Interviewer: The target is an Rrf2 family nitric oxide-sensitive transcriptional repressor from Verrucomicrobiae, and the binder is a 73-residue minibinder.

Target sequence: MRLSLFSDYSLRVLMFAALKGEAFSLSEVAEAYSISRHHLVKVVNYLAKLGYLETRRGRGGGISLGMPAEEIRIGMVVRRTEDSPIIVECFDPQHNTCPINGSCRLKGALAQAVNAFYETLDRHTLSDLVAGNAGAGMKKQLLPKD

Starting binder sequence: GMKFDREDIEDMMWYMYLEYREEFDGAESDGELRAEFEALKADFRQAVPDIDDDLLDSLARRIMAEYKEEAAQ

A model of the two together, with the target as the first chain:
Amino acid sequence: MRLSLFSDYSLRVLMFAALKGEAFSLSEVAEAYSISRHHLVKVVNYLAKLGYLETRRGRGGGISLGMPAEEIRIGMVVRRTEDSPIIVECFDPQHNTCPINGSCRLKGALAQAVNAFYETLDRHTLSDLVAGNAGAGMKKQLLPKD
Amino acid sequence: GMKFDREDIEDMMWYMYLEYREEFDGAESDGELRAEFEALKADFRQAVPDIDDDLLDSLARRIMAEYKEEAAQ
């Protein structure tokens, strides 16, 4: 299983937002991670539509967290930012051509593995990821004093 | 993958506009301001290469109009 770049960048932007604690620009987060602004603009737009980010136009505007970090479950972020959660044809009931779909033990095992992946991630909130000494270390790397 | 409608395109352009705010504030004429909006359009096309030219022009004009309206207050 591989996370898409879109999901990876979504989690990075959310961690940055939680560590920053105030409004930031697209350039700030792009520079912190050495990622092109052009790749992050779509990520920011989608996370704002989901309510994970808030954006403001005009002077003094920018990007910030749209909800408390402790309410953001990591597994749910990944579910919402993965274009398709389907890892095999048989998870797609509209396009499944497998003749044993109704009785396939492999399908059942894969479904359990996918659920366990998301359940594991949902044990963590965004707040958990940025807390404590780990969060302080990440803040020093991403938000250096100037 | 991910699909973006016209409203999404407009919002994304507004996010990138924030990068140009300082340049717009420094513009001393309508000609200079329009040049900064052309720079924004070119920058945005790198993010959304498939954007229709008429749509891009229309969105840039709305952002410029809103900027001028805000500045006049």

Where do they meet?

Designer: The site is mostly helical, including target R37, H38, V41, K42, N45 and K49, with a neighboring strand and loop region around R57. All structures and binding effects here are computed predictions, not laboratory measurements. Each candidate is compared with the reference, the best design so far.

Interviewer: What does D to M at position 8 of the binder do?

Designer: D8, in the first helix, rests against target K49 and forms a salt bridge with it. Predicted binding is weaker. No reliable bound arrangement emerges, perhaps because methionine cannot pair with the lysine's charge.

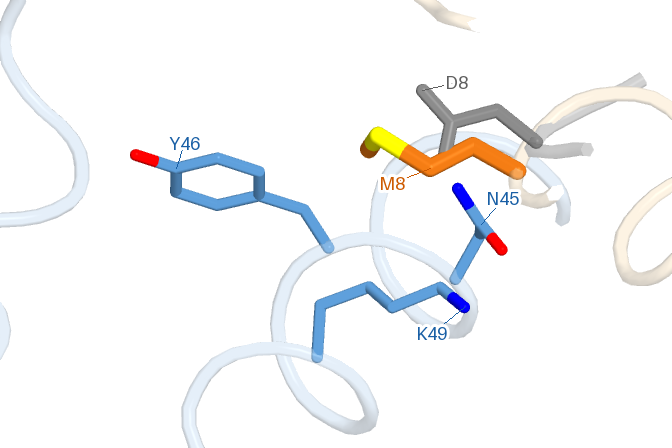
D to M at position 8, with the old side chain gray, the new one orange, and target N45, Y46 and K49 blue. Only one of the repeated predictions is pictured each time, with dashes for its possible hydrogen bonds; the description keeps to bonds found in a majority of the models.

Interviewer: And E to M at position 19?

Designer: E19, in the same helix, hydrogen bonds to target S27 and the backbone of L26 and S27. Predicted affinity falls, and the binder's placement becomes uncertain. A long nonpolar side chain probably sits poorly against these polar groups.

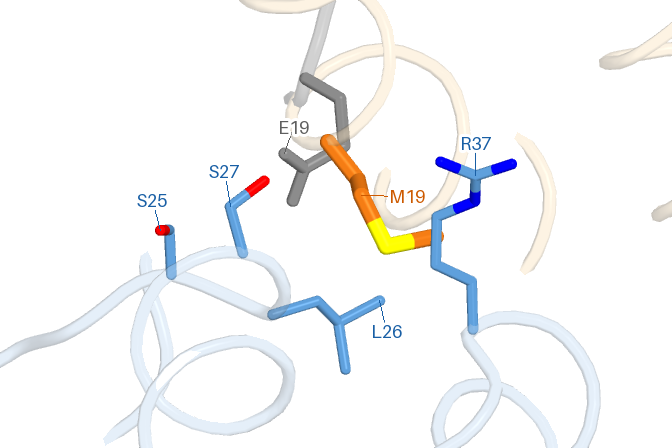
E to M at position 19, with target S25, L26, S27 and R37.

Interviewer: What about D to N at position 11?

Designer: D11, also in the first helix, forms a salt bridge with target R57. The mutation is predicted to be beneficial and joins the reference. N11 hydrogen bonds to the same arginine, while binder D8 loses its packing against K49. These contacts do not explain the gain.

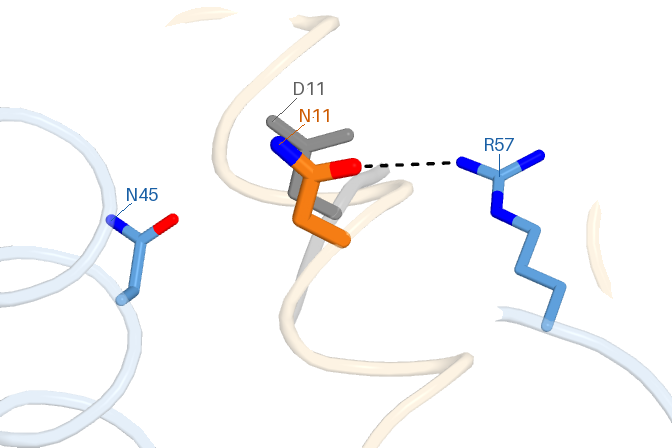
D to N at position 11, with target N45 and R57.

Interviewer: How does F to K at position 4 fare with M to S at position 16?

Designer: F4, in the opening loop, touches target K42, and M16, in the first helix, touches target L26 and V41. Predicted affinity is far lower, with no dependable model of the complex. Lysine may repel K42 and serine may leave V41 uncovered, but their effects cannot be separated.

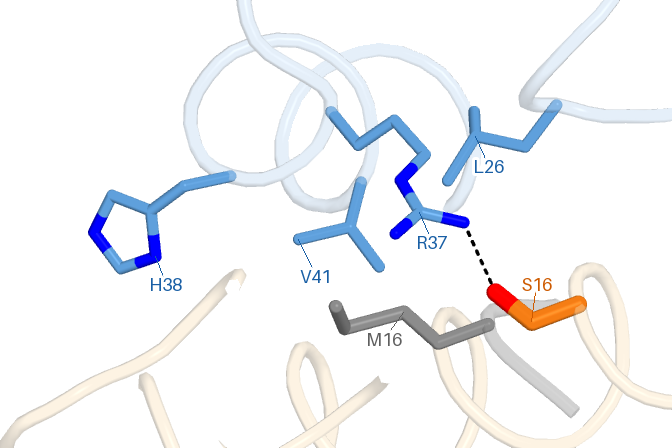
M to S at position 16, with target L26, R37, H38 and V41.

Interviewer: And M to W at position 12 with E to Q at position 19?

Designer: M12, in the first helix, nestles among target V41, K42 and N45. In this reference, E19 hydrogen bonds to target S27 and forms a salt bridge with R37. The pair is predicted to be strongly deleterious, leaving the binding mode unresolved. Tryptophan may be too bulky, though either mutation could be responsible.

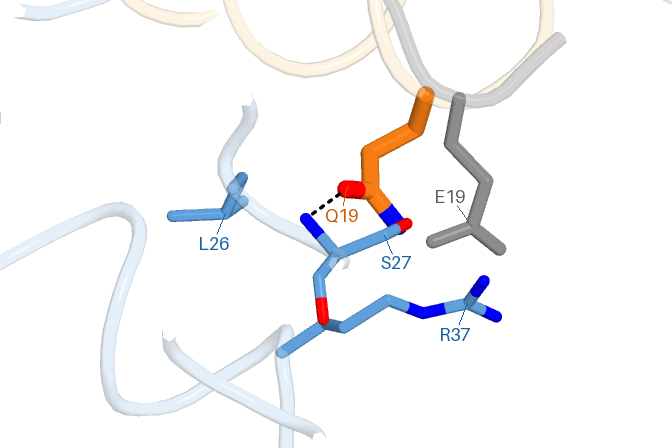
E to Q at position 19, with target L26, S27 and R37.

Interviewer: What does E to Q at position 19 do alone?

Designer: It replaces the same glutamate beside target S27 and R37, and is predicted to be neutral, so E19 stays. Q19 touches and hydrogen bonds to R37, while binder Y15 loses contact with target L26. The charge seems dispensable, which points to tryptophan as the main problem in the preceding pair.

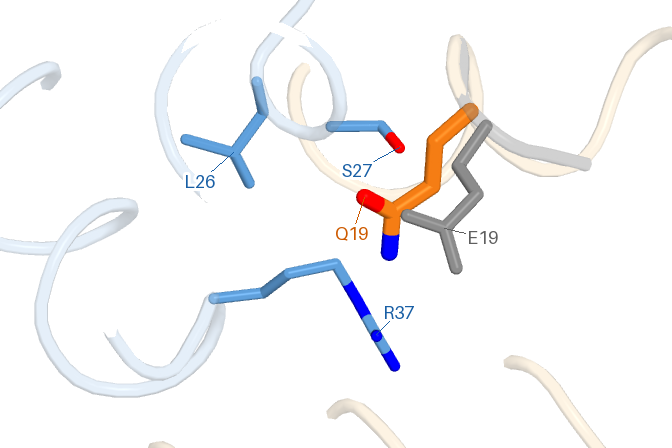
E to Q at position 19, with target L26, S27 and R37.

Interviewer: What about D to N at position 25 with R to E at position 62?

Designer: D25, in the first helix, forms a salt bridge with target R59. Binder R62, in the third, lies near the similarly charged target R57. Predicted affinity is about the same, and neither mutation is kept. N25 only grazes R59, E62 has no consistent partner, and binder R21 and E70 lose interactions with R59. Reduced repulsion might offset the lost attraction.

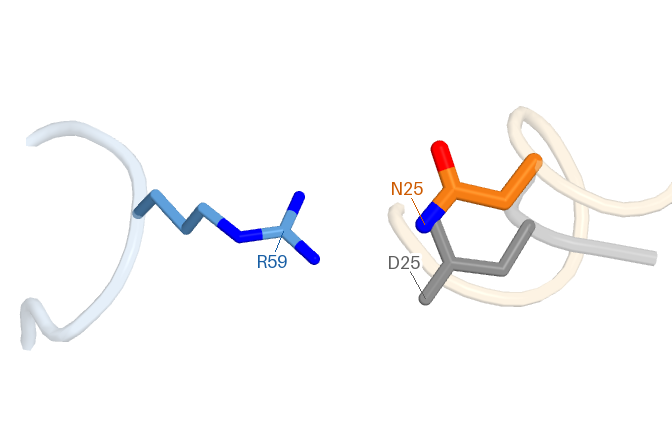
D to N at position 25, with target R59.

Interviewer: And Y to F at position 15?

Designer: Y15, in the first helix, lies against target L26, V41, V44, N45 and T55. The mutation is predicted to be harmless, though it does not displace the reference. Phenylalanine keeps all those contacts except L26, suggesting that the hydroxyl adds little.

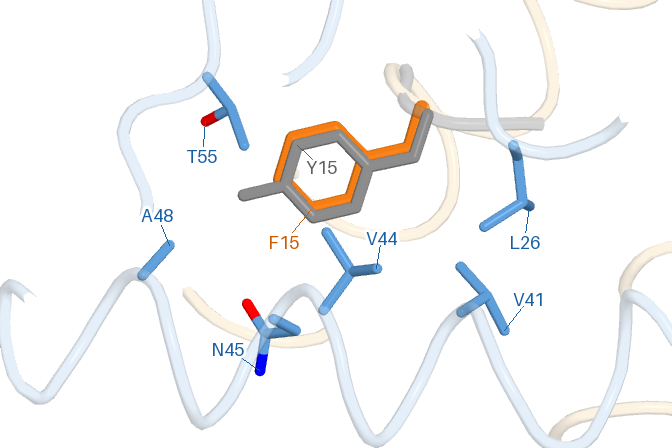
Y to F at position 15, with target L26, V41, V44, N45, A48 and T55.

Interviewer: What happens with M to R at position 2 and D to P at position 43?

Designer: M2, in the opening loop, touches target F6. D43, in the second helix, forms a salt bridge with target R37 and both side-chain and backbone hydrogen bonds with H38. Predicted binding is much weaker, and the binder has no trustworthy placement. Proline could disturb the helix and arginine could suit F6 poorly, but neither is isolated here.

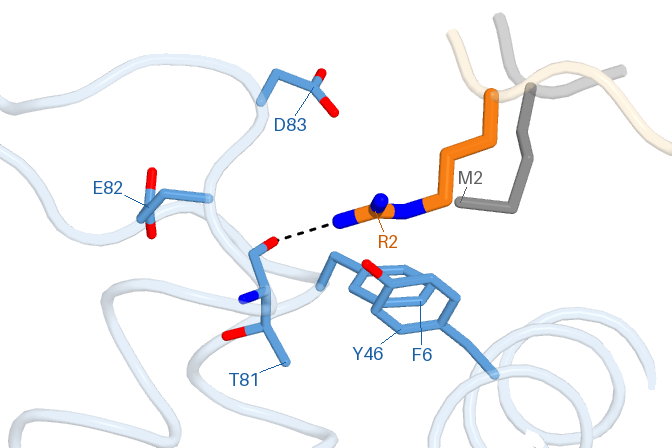
M to R at position 2, with target F6, Y46, T81, E82 and D83.

Interviewer: How about E to D at position 70?

Designer: E70, in the third helix, forms a salt bridge with target R59 and hydrogen bonds to its backbone. Predicted affinity holds roughly steady, and the reference stands. The shorter aspartate hardly reaches R59, so that pairing probably contributes little.

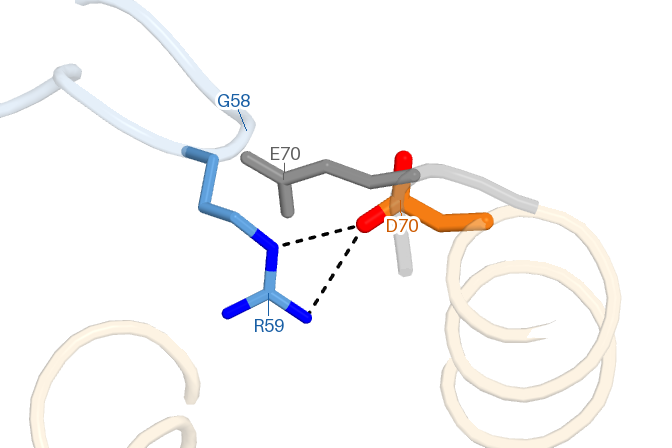
E to D at position 70, with target G58 and R59.

Interviewer: And D to Y at position 8?

Designer: D8 now hydrogen bonds to target N45 alongside its salt bridge with K49. Predicted affinity falls sharply, and no convincing complex forms. With methionine also unfavorable, this spot appears to prefer a small, negatively charged side chain.

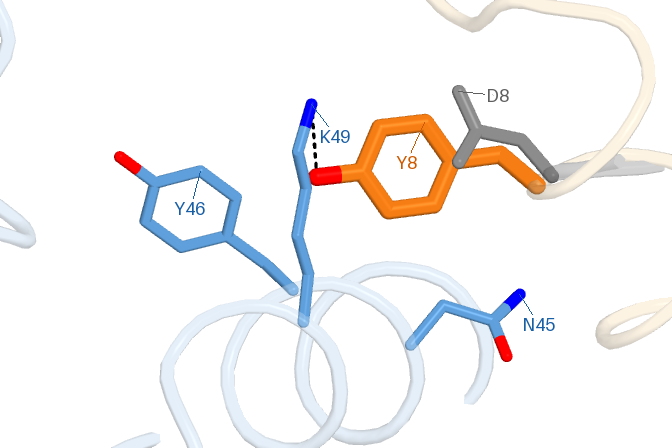
D to Y at position 8, with target N45, Y46 and K49.

Interviewer: What does D to V at position 43 do?

Designer: D43 engages target R37 and H38. The mutation is predicted to be very harmful, leaving the new contacts uncertain. Valine offers neither a charge nor side-chain hydrogen bonds, and it favors helices poorly. The earlier proline candidate may have suffered for similar reasons.

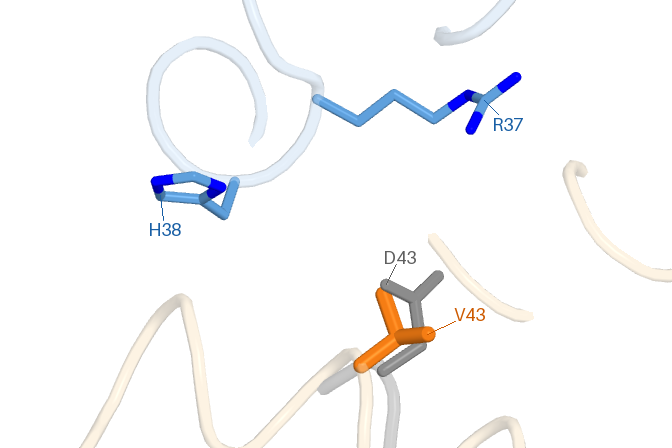
D to V at position 43, with target R37 and H38.

Interviewer: And M to E at position 12?

Designer: M12 sits against target V41, K42 and N45. Predicted binding is far weaker, without a well-defined bound position. Although K42 is positive, burying a carboxylate beside V41 is probably costly. Together with the tryptophan candidate, this suggests a need for a moderately sized nonpolar side chain.

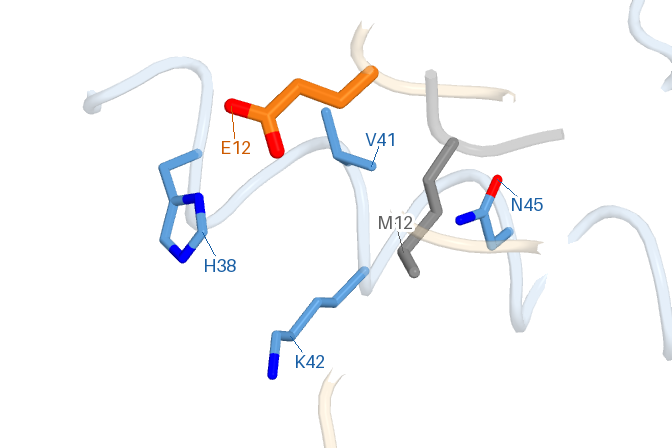
M to E at position 12, with target H38, V41, K42 and N45.

Interviewer: What about E to G at position 19?

Designer: E19 has its hydrogen bond to target S27 and salt bridge with R37. Predicted affinity rises greatly, and this candidate becomes the reference. The glycine backbone hydrogen bonds to both residues. Binder M16 and Y20 now touch R37, and E23 forms a salt bridge with it. Binder Y15 loses target L26, and binder R21 no longer crowds the like-charged R59.

Removing the side chain plausibly lets R37 settle against the helix. Glutamine and methionine would both still occupy that space, methionine without any compensating polar bonds.

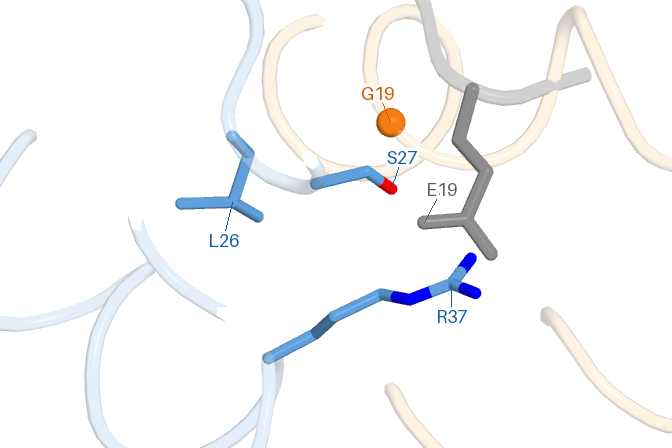
E to G at position 19, with target L26, S27 and R37.

Interviewer: How does M to Q at position 16 fare?

Designer: M16 lies against target R37 and V41. Predicted affinity is much lower. Q16 keeps V41 but loses R37, and binder D43 loses a hydrogen bond to H38, although binder W14 gains contact with target G62. A polar amide seems a poor substitute for methionine's nonpolar surface here.

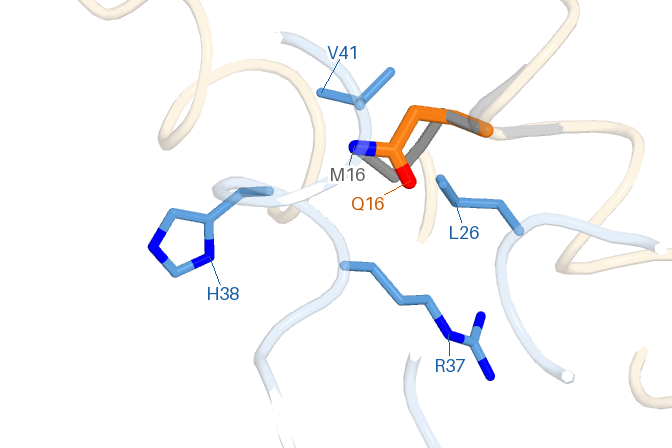
M to Q at position 16, with target L26, R37, H38 and V41.

Interviewer: And Y to L at position 15 with I to Y at position 63?

Designer: Y15 touches target V41, V44, N45 and T55, while binder I63, in the third helix, makes no lasting target contact. The pair is predicted to be helpful, and both enter the reference. L15 meets V41, V44 and the target's own I63, while Y63 just brushes target R57.

Binder W14 and D43 gain packing against target G62 and H38, respectively. However, binder L18 loses G62, G19 loses its bond to S27, and E22 approaches the like-charged target E31. Leucine may fit the nonpolar patch better, but neither mutation can take sole credit.

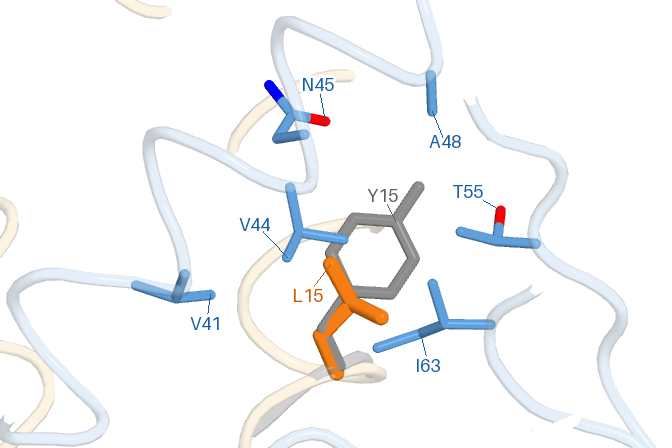
Y to L at position 15, with target V41, V44, N45, A48, T55 and I63.

Interviewer: What about L to F at position 18?

Designer: L18, in the first helix, touches target S25. The mutation is predicted to be neutral, so leucine stays. F18 keeps S25 and reaches target G61 and G62, while binder W14 loses G62. The ring may simply trade one contact for another.

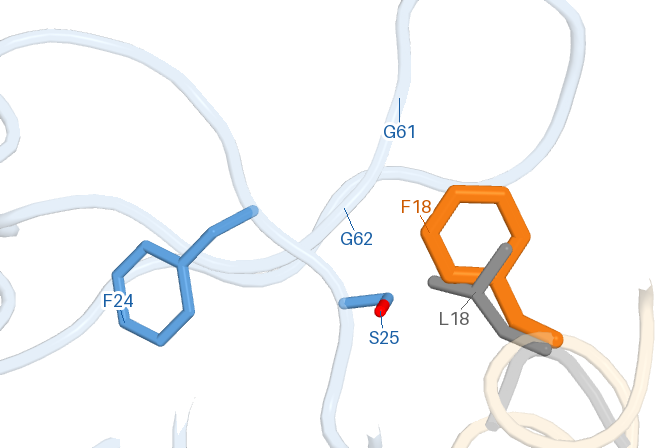
L to F at position 18, with target F24, S25, G61 and G62.

Interviewer: Which candidate ranks highest overall?

Designer: It carries D to N at position 11, Y to L at position 15, E to G at position 19 and I to Y at position 63. Its predicted binding is far stronger than the starting design's, and its interface is modelled with confidence.

Final sequence: GMKFDREDIENMMWLMYLGYREEFDGAESDGELRAEFEALKADFRQAVPDIDDDLLDSLARRYMAEYKEEAAQ

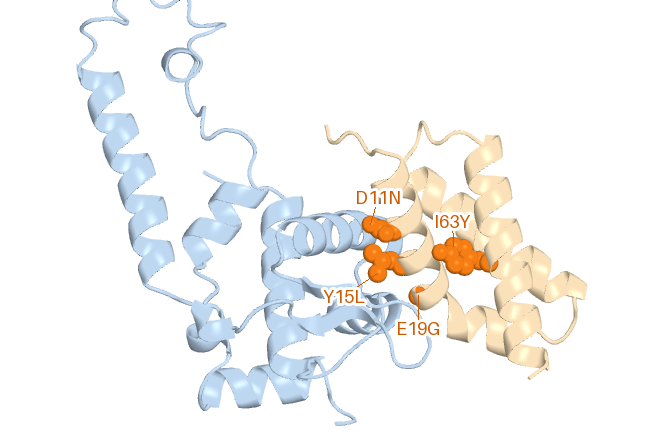
The whole final complex, with the target pale blue, the binder pale orange, and side chains that differ from the start as orange spheres.

Interviewer: What does this target want from a binder?

Designer: The predictions favor a first helix with a nonpolar face over target V41 and V44: methionine at binder positions 12 and 16, and a hydrophobic residue at 15, where leucine does best in combination with tyrosine at 63. They favor glycine at 19, apparently making room for target R37 among binder M16, Y20 and E23.

Around that center, they favor short polar side chains: binder D8 facing target N45 and K49, N11 facing R57, and D43 facing H38. Salt bridges to target R59 appear optional. They argue against large uncharged residues at 8, charge or probably great bulk at 12, polar residues at 16, a long nonpolar side chain at 19, and giving up the hydrogen-bonding aspartate at 43.